# Nanobody contacts on a PemK family regulator

An exposed strand flanked by charged loops poses a mixed chemical problem: a binder must satisfy backbone hydrogen bonds, cover nonpolar side chains and accommodate charges of both signs. Here the site belongs to a PemK family transcriptional regulator from Paenibacillus, and the binder is a nanobody. All structures and binding effects are model predictions, and experiments might show something different.

Target: MAVAVERVTREVKKMDVWIANLGETNGVKTNIQKGQRPVIVMSNNIGNKYSPVVMVVPLSAQTQKGNLPTHVLLDKDKCGFDRHSVALFEQMRVLDKKDLACKVASIPHEYESSLNSTYKVVAGIN

Starting nanobody: EVQLVESGGGLVQPGGSLRLSCAASGFTFSHILMSWVRQAPGKGLEWVADIEPDGDEKYYVDSVKGRFTISRDNAKKSLYLQMNSLRAEDTAVYYCARPPFERFPEFPRDHRGQGTLVTVSS

Predicted structure:
């Protein structure tokens, strides 16, 4: 039986960076990243191809905030970014693909090991 | 260190065609979305087109859809704009640009090249 995936015509791949809608603040204080932000897709490519949802990690240019074991520093020159950035794995979340607005970058393969290792840190996996 | 150098502008009659090129250096071109923006004489900056890092998706302002085609060659670190069926209102300085992520889709001066002038006039 063929599965029709109408709303997932765009290719979403692990380690792609998208501008995503993470929701609005309504004046309520929160520790969770909100608004329109760049995110790294961290879900595997089988799920990325067939699921309406993906797992993402938001990026922040405020690199001084974090030397946490759940942060991965992304060098602007290697990644092609305008600013050094940090991936905030403690802010990892599921998004509907419709909340991915535009693909803006791809993370270099050299970061894959550190991204995967940091995912293990967040999950408490040795 | 980051350099974006546009070329291919010139004088053309209405209905004519031009192909703009942009040579990029000083950053990892193949990993980043690239844009064309333009500024008509005496006007503000207008976004024209985007192309995703791998070239699969392209986006255009309504006024140029069907006439302009954005493309890229990641091996050559080059961005292109094919402009067909040119009109007088397309007269502008055209800039190759890369986005500042937290201010996308803004294109400040240090994120675009010096530009190439396109004049559409009979």

Numbering is sequential along each chain and follows no antibody scheme. Each step makes substitutions in the binder and is compared with the baseline, the best design so far.

## CDR1 and CDR3 at the target's G80–R83 loop

Step 1 makes R98F and H111M in CDR3. R98 hydrogen-bonds to the backbone of target G80, while H111 rests against target D82 and hydrogen-bonds to it. Predicted binding is far weaker, with no reliable pose. Neither new side chain can donate a hydrogen bond, which may leave this loop without an anchor.

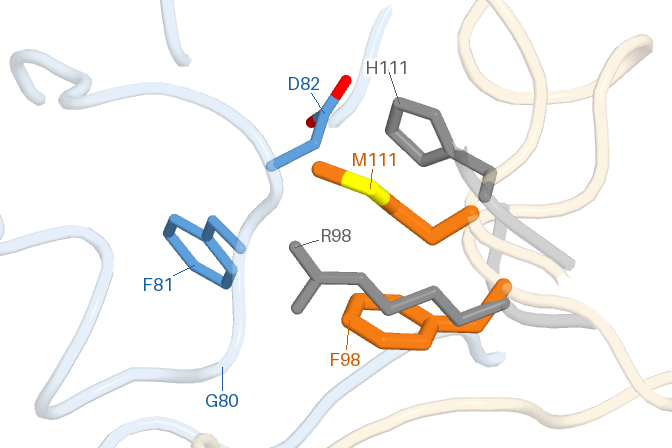
R98F and H111M overlaid on the earlier pose near target G80, F81 and D82, with old side chains gray, new ones orange and target residues blue. These views use one predicted model apiece and draw its polar contacts as dashes; only those that persist from model to model count as bonds in the text.

Step 2 pairs H31E in CDR1 with E102Y in CDR3. H31 hydrogen-bonds to the backbone of target S106 and touches P108, and E102 forms a salt bridge with target R83. The variant ranks far worse and cannot be placed confidently. Losing either the ion pair or the histidine ring could be responsible.

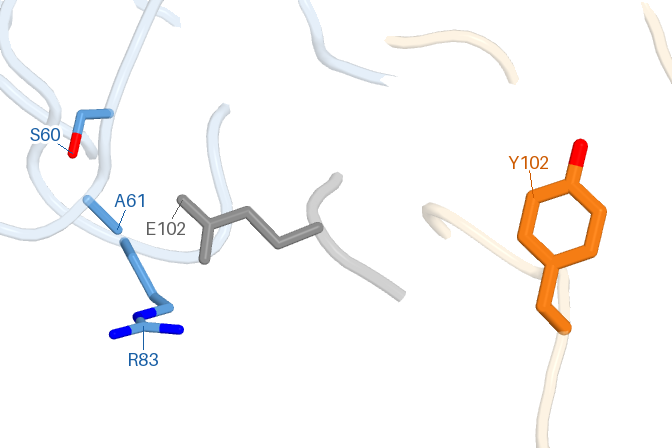
E102Y overlaid on the earlier pose beside target S60, A61 and R83.

In step 3, I32V and R98Y alter two neighbors of target G80: I32 lies against it and R98 bonds to its backbone. The modelled interface deteriorates sharply, leaving the pose uncertain. Valine has less reach and tyrosine lacks arginine's flexible, charged donor group, so both contacts may suffer.

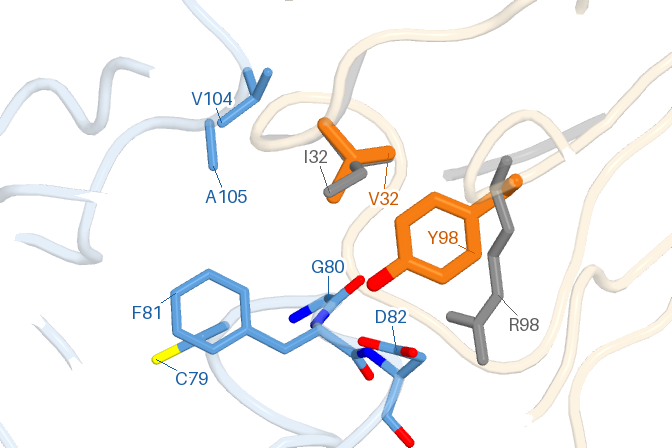
I32V and R98Y overlaid on the earlier pose around target G80, F81 and D82.

Step 4 combines I32D, again facing target G80, with D54G in CDR2, where the aspartate only grazes target K103. The pair is predicted to be very damaging, and no dependable pose emerges. A plausible cost is stripping water from a carboxylate placed where a hydrocarbon fits.

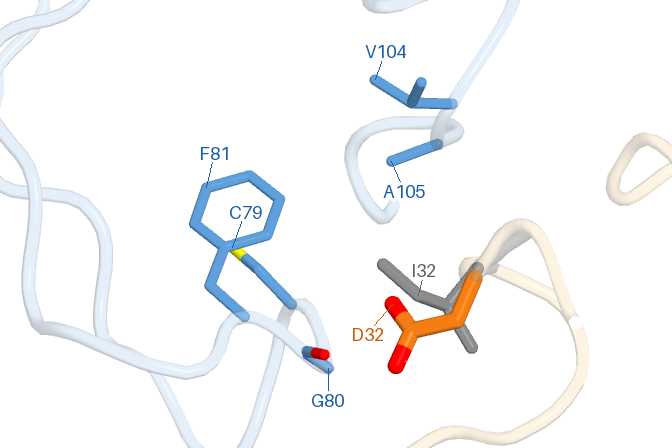
I32D overlaid on the earlier pose near target C79, G80 and F81.

## The target's K103–S106 strand and nearby loop

Step 5 introduces L33Y and P100K. L33 in CDR1 lies against target K103 and V104, pairing its backbone with V104, while P100 in CDR3 brushes target D82. The design ranks far worse, with its placement unresolved. The larger ring may crowd the backbone pairing, although the lysine could also contribute.

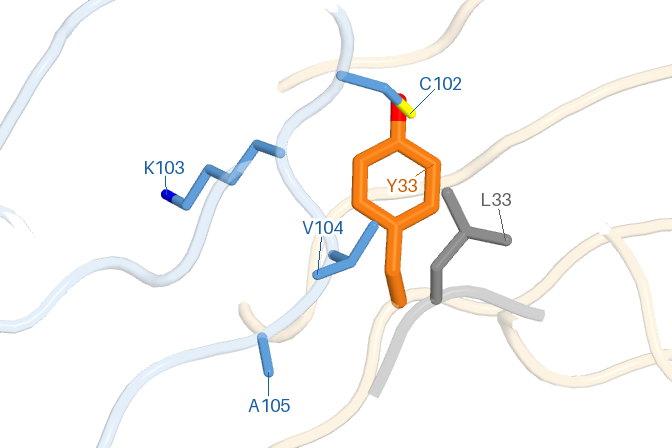
L33Y beside target C102, K103, V104 and A105.

Step 6 tests P53L and E102R. P53 in CDR2 sits on target K103 and A105, and E102 pairs with target R83. This is predicted to weaken binding greatly, and the new contacts are uncertain. Arginine would face a like charge, while removing proline may loosen CDR2.

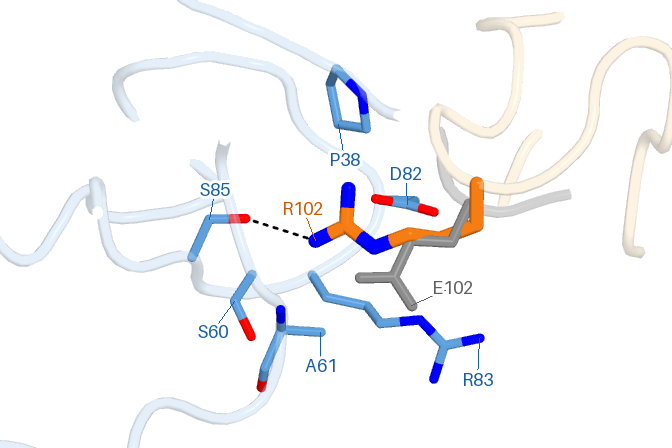
E102R near target A61, D82 and R83.

Step 7 repeats L33Y at the strand, now with F101S in CDR3. F101 covers target P38, F81, V104 and A105. Predicted binding is much weaker, without a trustworthy pose. Serine probably leaves that nonpolar patch uncovered, but its effect cannot be separated from that of L33Y.

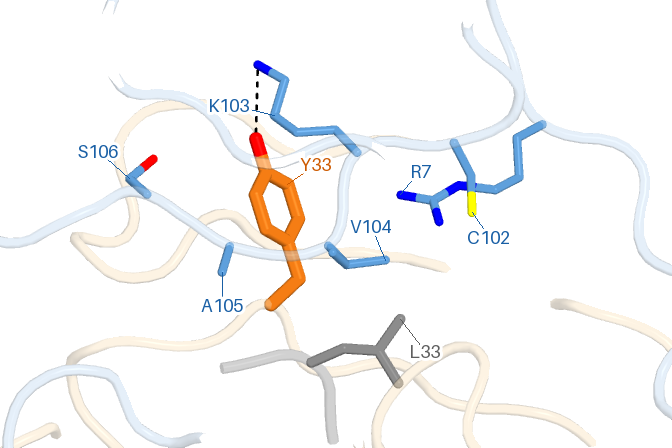
L33Y with target R7 and the strand from C102 to S106.

## CDR2 near target R10, CDR3 near target D82

Step 8 applies E57Y and P100N to the starting design, which is still the baseline. E57 in CDR2 has no consistent target partner, and P100 only skims target D82. The modelled interface improves greatly, and both substitutions enter the baseline.

In a shifted pose, Y57 lies against target R10 and N100 against target D82. Binder E52 gains a salt bridge to target R10, while binder F27 and I32 reach target G80 and F81, respectively. An aromatic face suits arginine's flat, charged group, and replacing proline may let CDR3 settle differently. Either change could drive the gain.

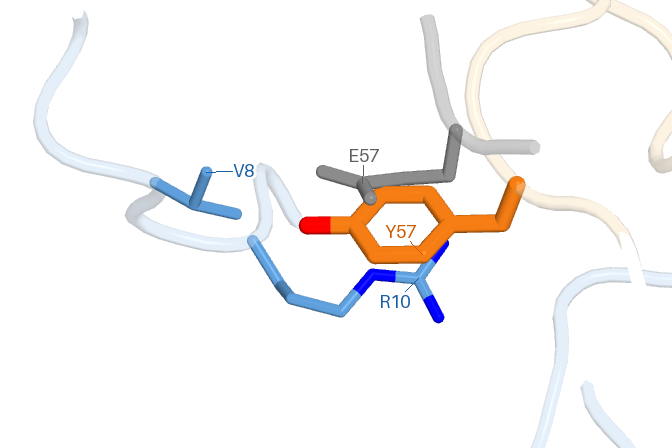
E57Y beside target V8 and R10.

Step 9 shortens two side chains with I32V and E52D. I32 now touches target G80 and F81. E52 pairs with target R10, rests on K103 and hydrogen-bonds to its backbone. The variant ranks far worse than the new baseline and has no clear pose. Both substitutions preserve chemical character, which suggests that reach matters at one or both positions.

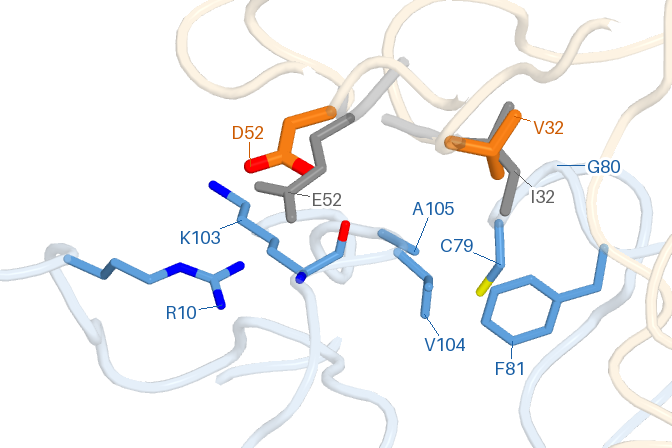
I32V and E52D with target R10, G80, F81 and K103.

Step 10 changes CDR3 charges through E102K and D110N. E102 touches target A61 and forms the R83 salt bridge, whereas D110 sits near the like charge of target D82. The combination is predicted to be highly damaging, and the pose is unreliable. Any relief from neutralizing D110 seems outweighed by placing lysine opposite arginine.

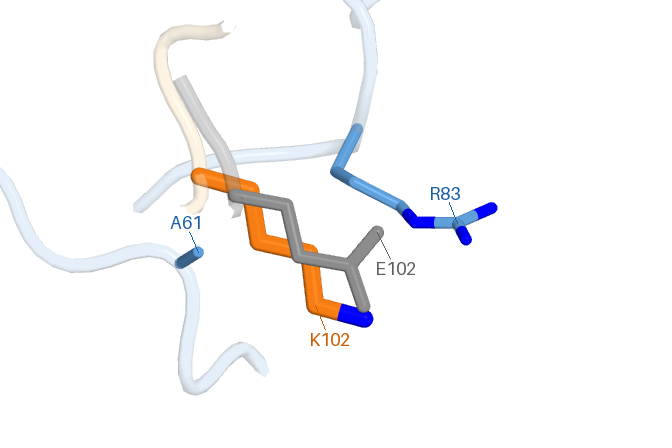
E102K near target A61 and R83.

## Packing around the target's G80, D82 and K103

Step 11 makes F27N in CDR1 and N100W in CDR3, replacing residues that rest on target G80 and D82, respectively. Predicted binding is far weaker. The pose moves, and neither new residue keeps a consistent contact. Binder T28 and H31 lose hydrogen bonds to the backbones of target K78 and S106, and binder I32 leaves target F81. Tryptophan's bulk or the missing phenyl ring may dislodge CDR1.

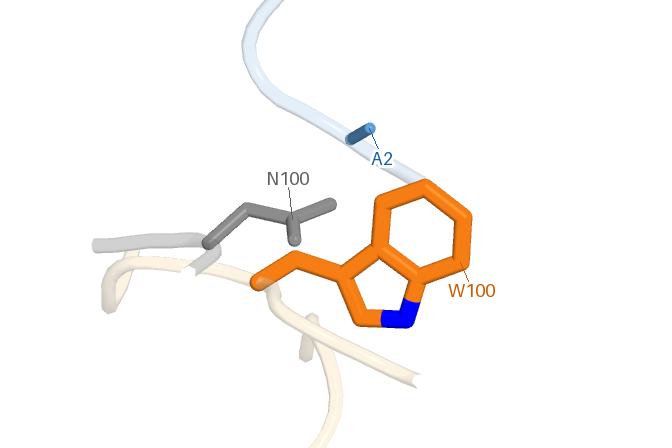
N100W with target A2, the old binder overlaid on the new pose.

Step 12 brings I32L and Y59L. I32 contacts target G80 and F81, and Y59 in CDR2 contacts target C102. The design ranks worse. L32 retains both partners, but L59 has no lasting contact. Binder F27 and P53 lose contact with target G80 and V104, binder R98 loses its bond to the target F81 backbone, and binder E102 approaches the like charge of target D82. Altered branching or the lost ring could explain this looser fit.

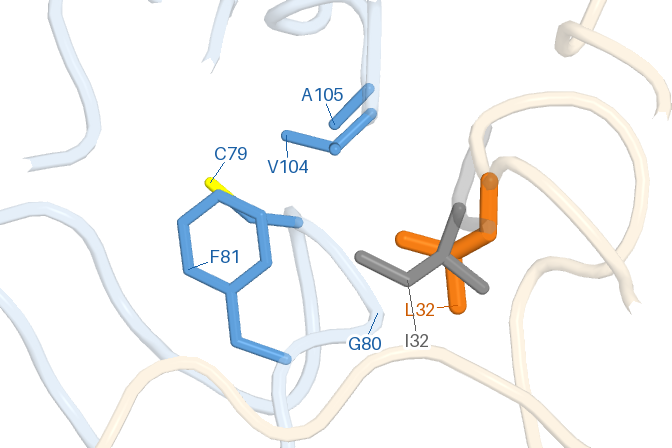
I32L among target G80, F81, V104 and A105.

Step 13 combines D54E with N100G. In the baseline, D54 forms a salt bridge with target K103 and N100 touches target D82. The pair is predicted to be tolerated, ranking about level, and is not carried forward.

E54 keeps the bridge and adds packing against K103, while G100 hardly reaches D82. As the pose shifts, binder I32, R98 and D110 gain packing contacts, but binder T28 and H31 lose hydrogen bonds and H31 leaves target P108. These gains and losses may cancel, and the asparagine side chain appears dispensable in this setting.

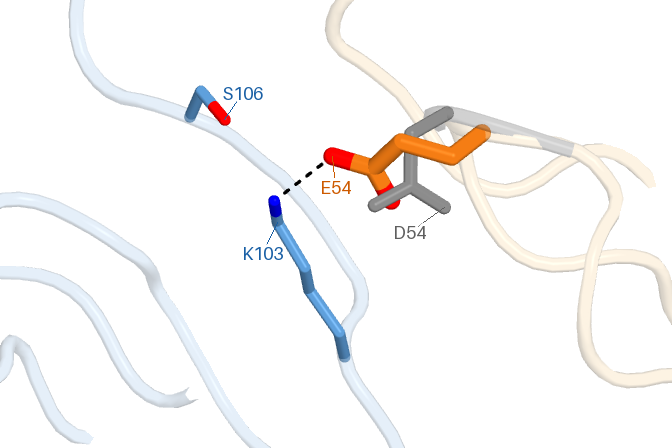
D54E beside target K103 and S106.

## CDR1 between the target's D77 helix and S106

Step 14 introduces G26R and T28A. G26 lies at the edge of contact with target D77, and T28 hydrogen-bonds to the backbone of target K78. Predicted binding is stronger, and this variant becomes the baseline.

A28 makes a backbone-to-backbone hydrogen bond with target D77, and binder H31 gains a bond to the target S106 side chain. R26 still only grazes D77, with no salt bridge evident. The smaller alanine may let the backbones approach, though arginine could help through loop shape or longer-range attraction.

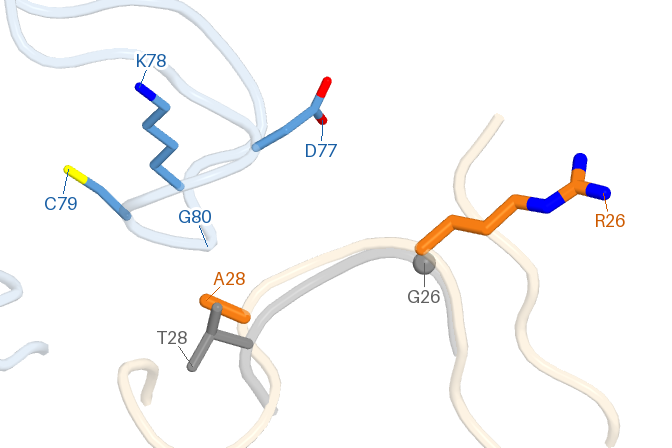
G26R and T28A along target D77, K78, C79 and G80.

Step 15 tests H31I and D54Q. H31 bonds to both backbone and side chain of target S106 and touches P108, while D54 pairs with target K103. The modelled interface deteriorates. I31 keeps the backbone pairing and contacts target C79 and P108, but Q54 scarcely meets K103. Binder A28 loses its bond to target D77, and binder P53 leaves target A105. The added nonpolar contact apparently cannot repay the lost hydrogen bonds and ion pair.

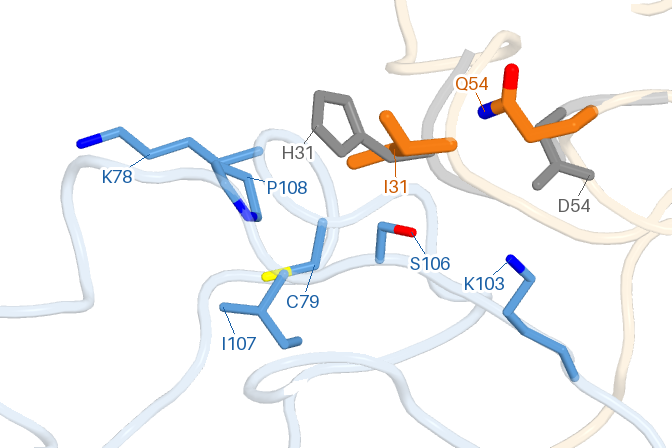
H31I and D54Q with target C79, K103, S106 and P108.

Step 16 joins the same H31I, opposite target S106, to F101S. F101 now lies on target F81 and V104, and its backbone bonds to target D82. This is predicted to weaken binding severely.

The pose shifts, I31 makes the same contacts as in step 15, and the A28 bond is again lost. S101 only brushes target D82, R83 and S85, although binder P99 reaches target V104. The steeper fall suggests that the phenyl ring matters, but no variant tests F101S alone.

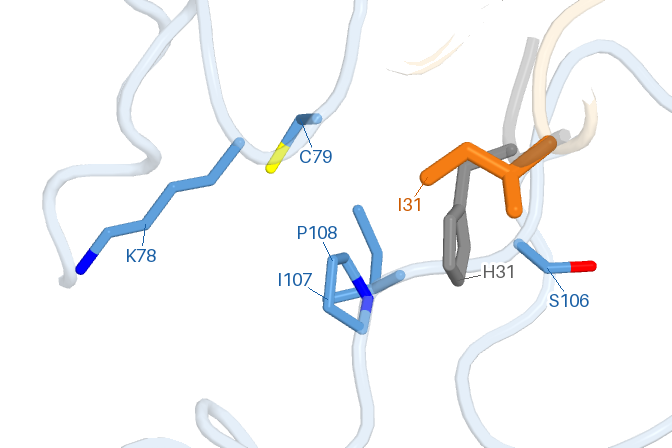
H31I near target C79, S106 and P108.

## The interface as a whole

The best design comes from step 14 and carries G26R, T28A, E57Y and P100N. It ranks far better than the start, and its interface is predicted with moderate confidence.

Final nanobody: EVQLVESGGGLVQPGGSLRLSCAASRFAFSHILMSWVRQAPGKGLEWVADIEPDGDYKYYVDSVKGRFTISRDNAKKSLYLQMNSLRAEDTAVYYCARPNFERFPEFPRDHRGQGTLVTVSS

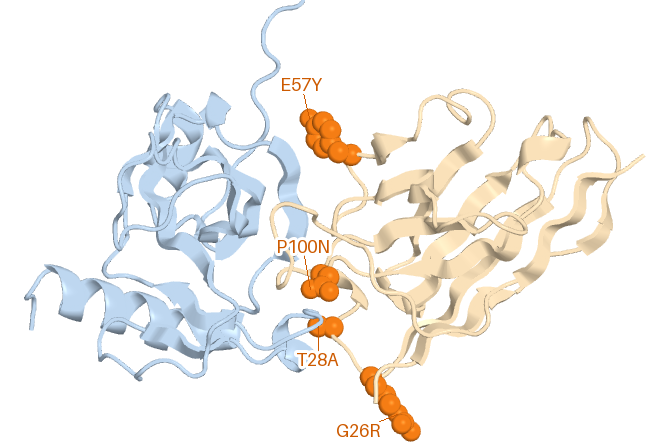
The final complex, with the target pale blue, the binder pale orange and side chains that differ from the start as orange spheres.

The predictions favor backbone pairing from binder A28, H31 and L33 to target D77, S106 and V104, respectively. Because substitutions come in pairs, side-chain preferences remain inferences. In CDR1 they point to a small residue at 28, hydrogen-bonding histidine at 31, isoleucine at 32 and leucine at 33.

Aromatic cover also features in the favored model. Binder Y57 and Y59 meet target R10, and binder F101 covers target F81 and V104. Binder F104 and F107, which are never varied, lie on target I19. The preferred polar partners are binder E52 for target R10, either acidic residue at 54 for target K103, E102 for target R83, and R98 for the target backbone at G80 and F81. Binder position 100 accepts asparagine or glycine.

The predictions disfavor designs with a positive charge at binder position 102, a carboxylate at 31 or 32, shorter side chains at 32 or 52, aromatic rings at 33, 98 or 100, or loss of the rings at 27, 59 or 101.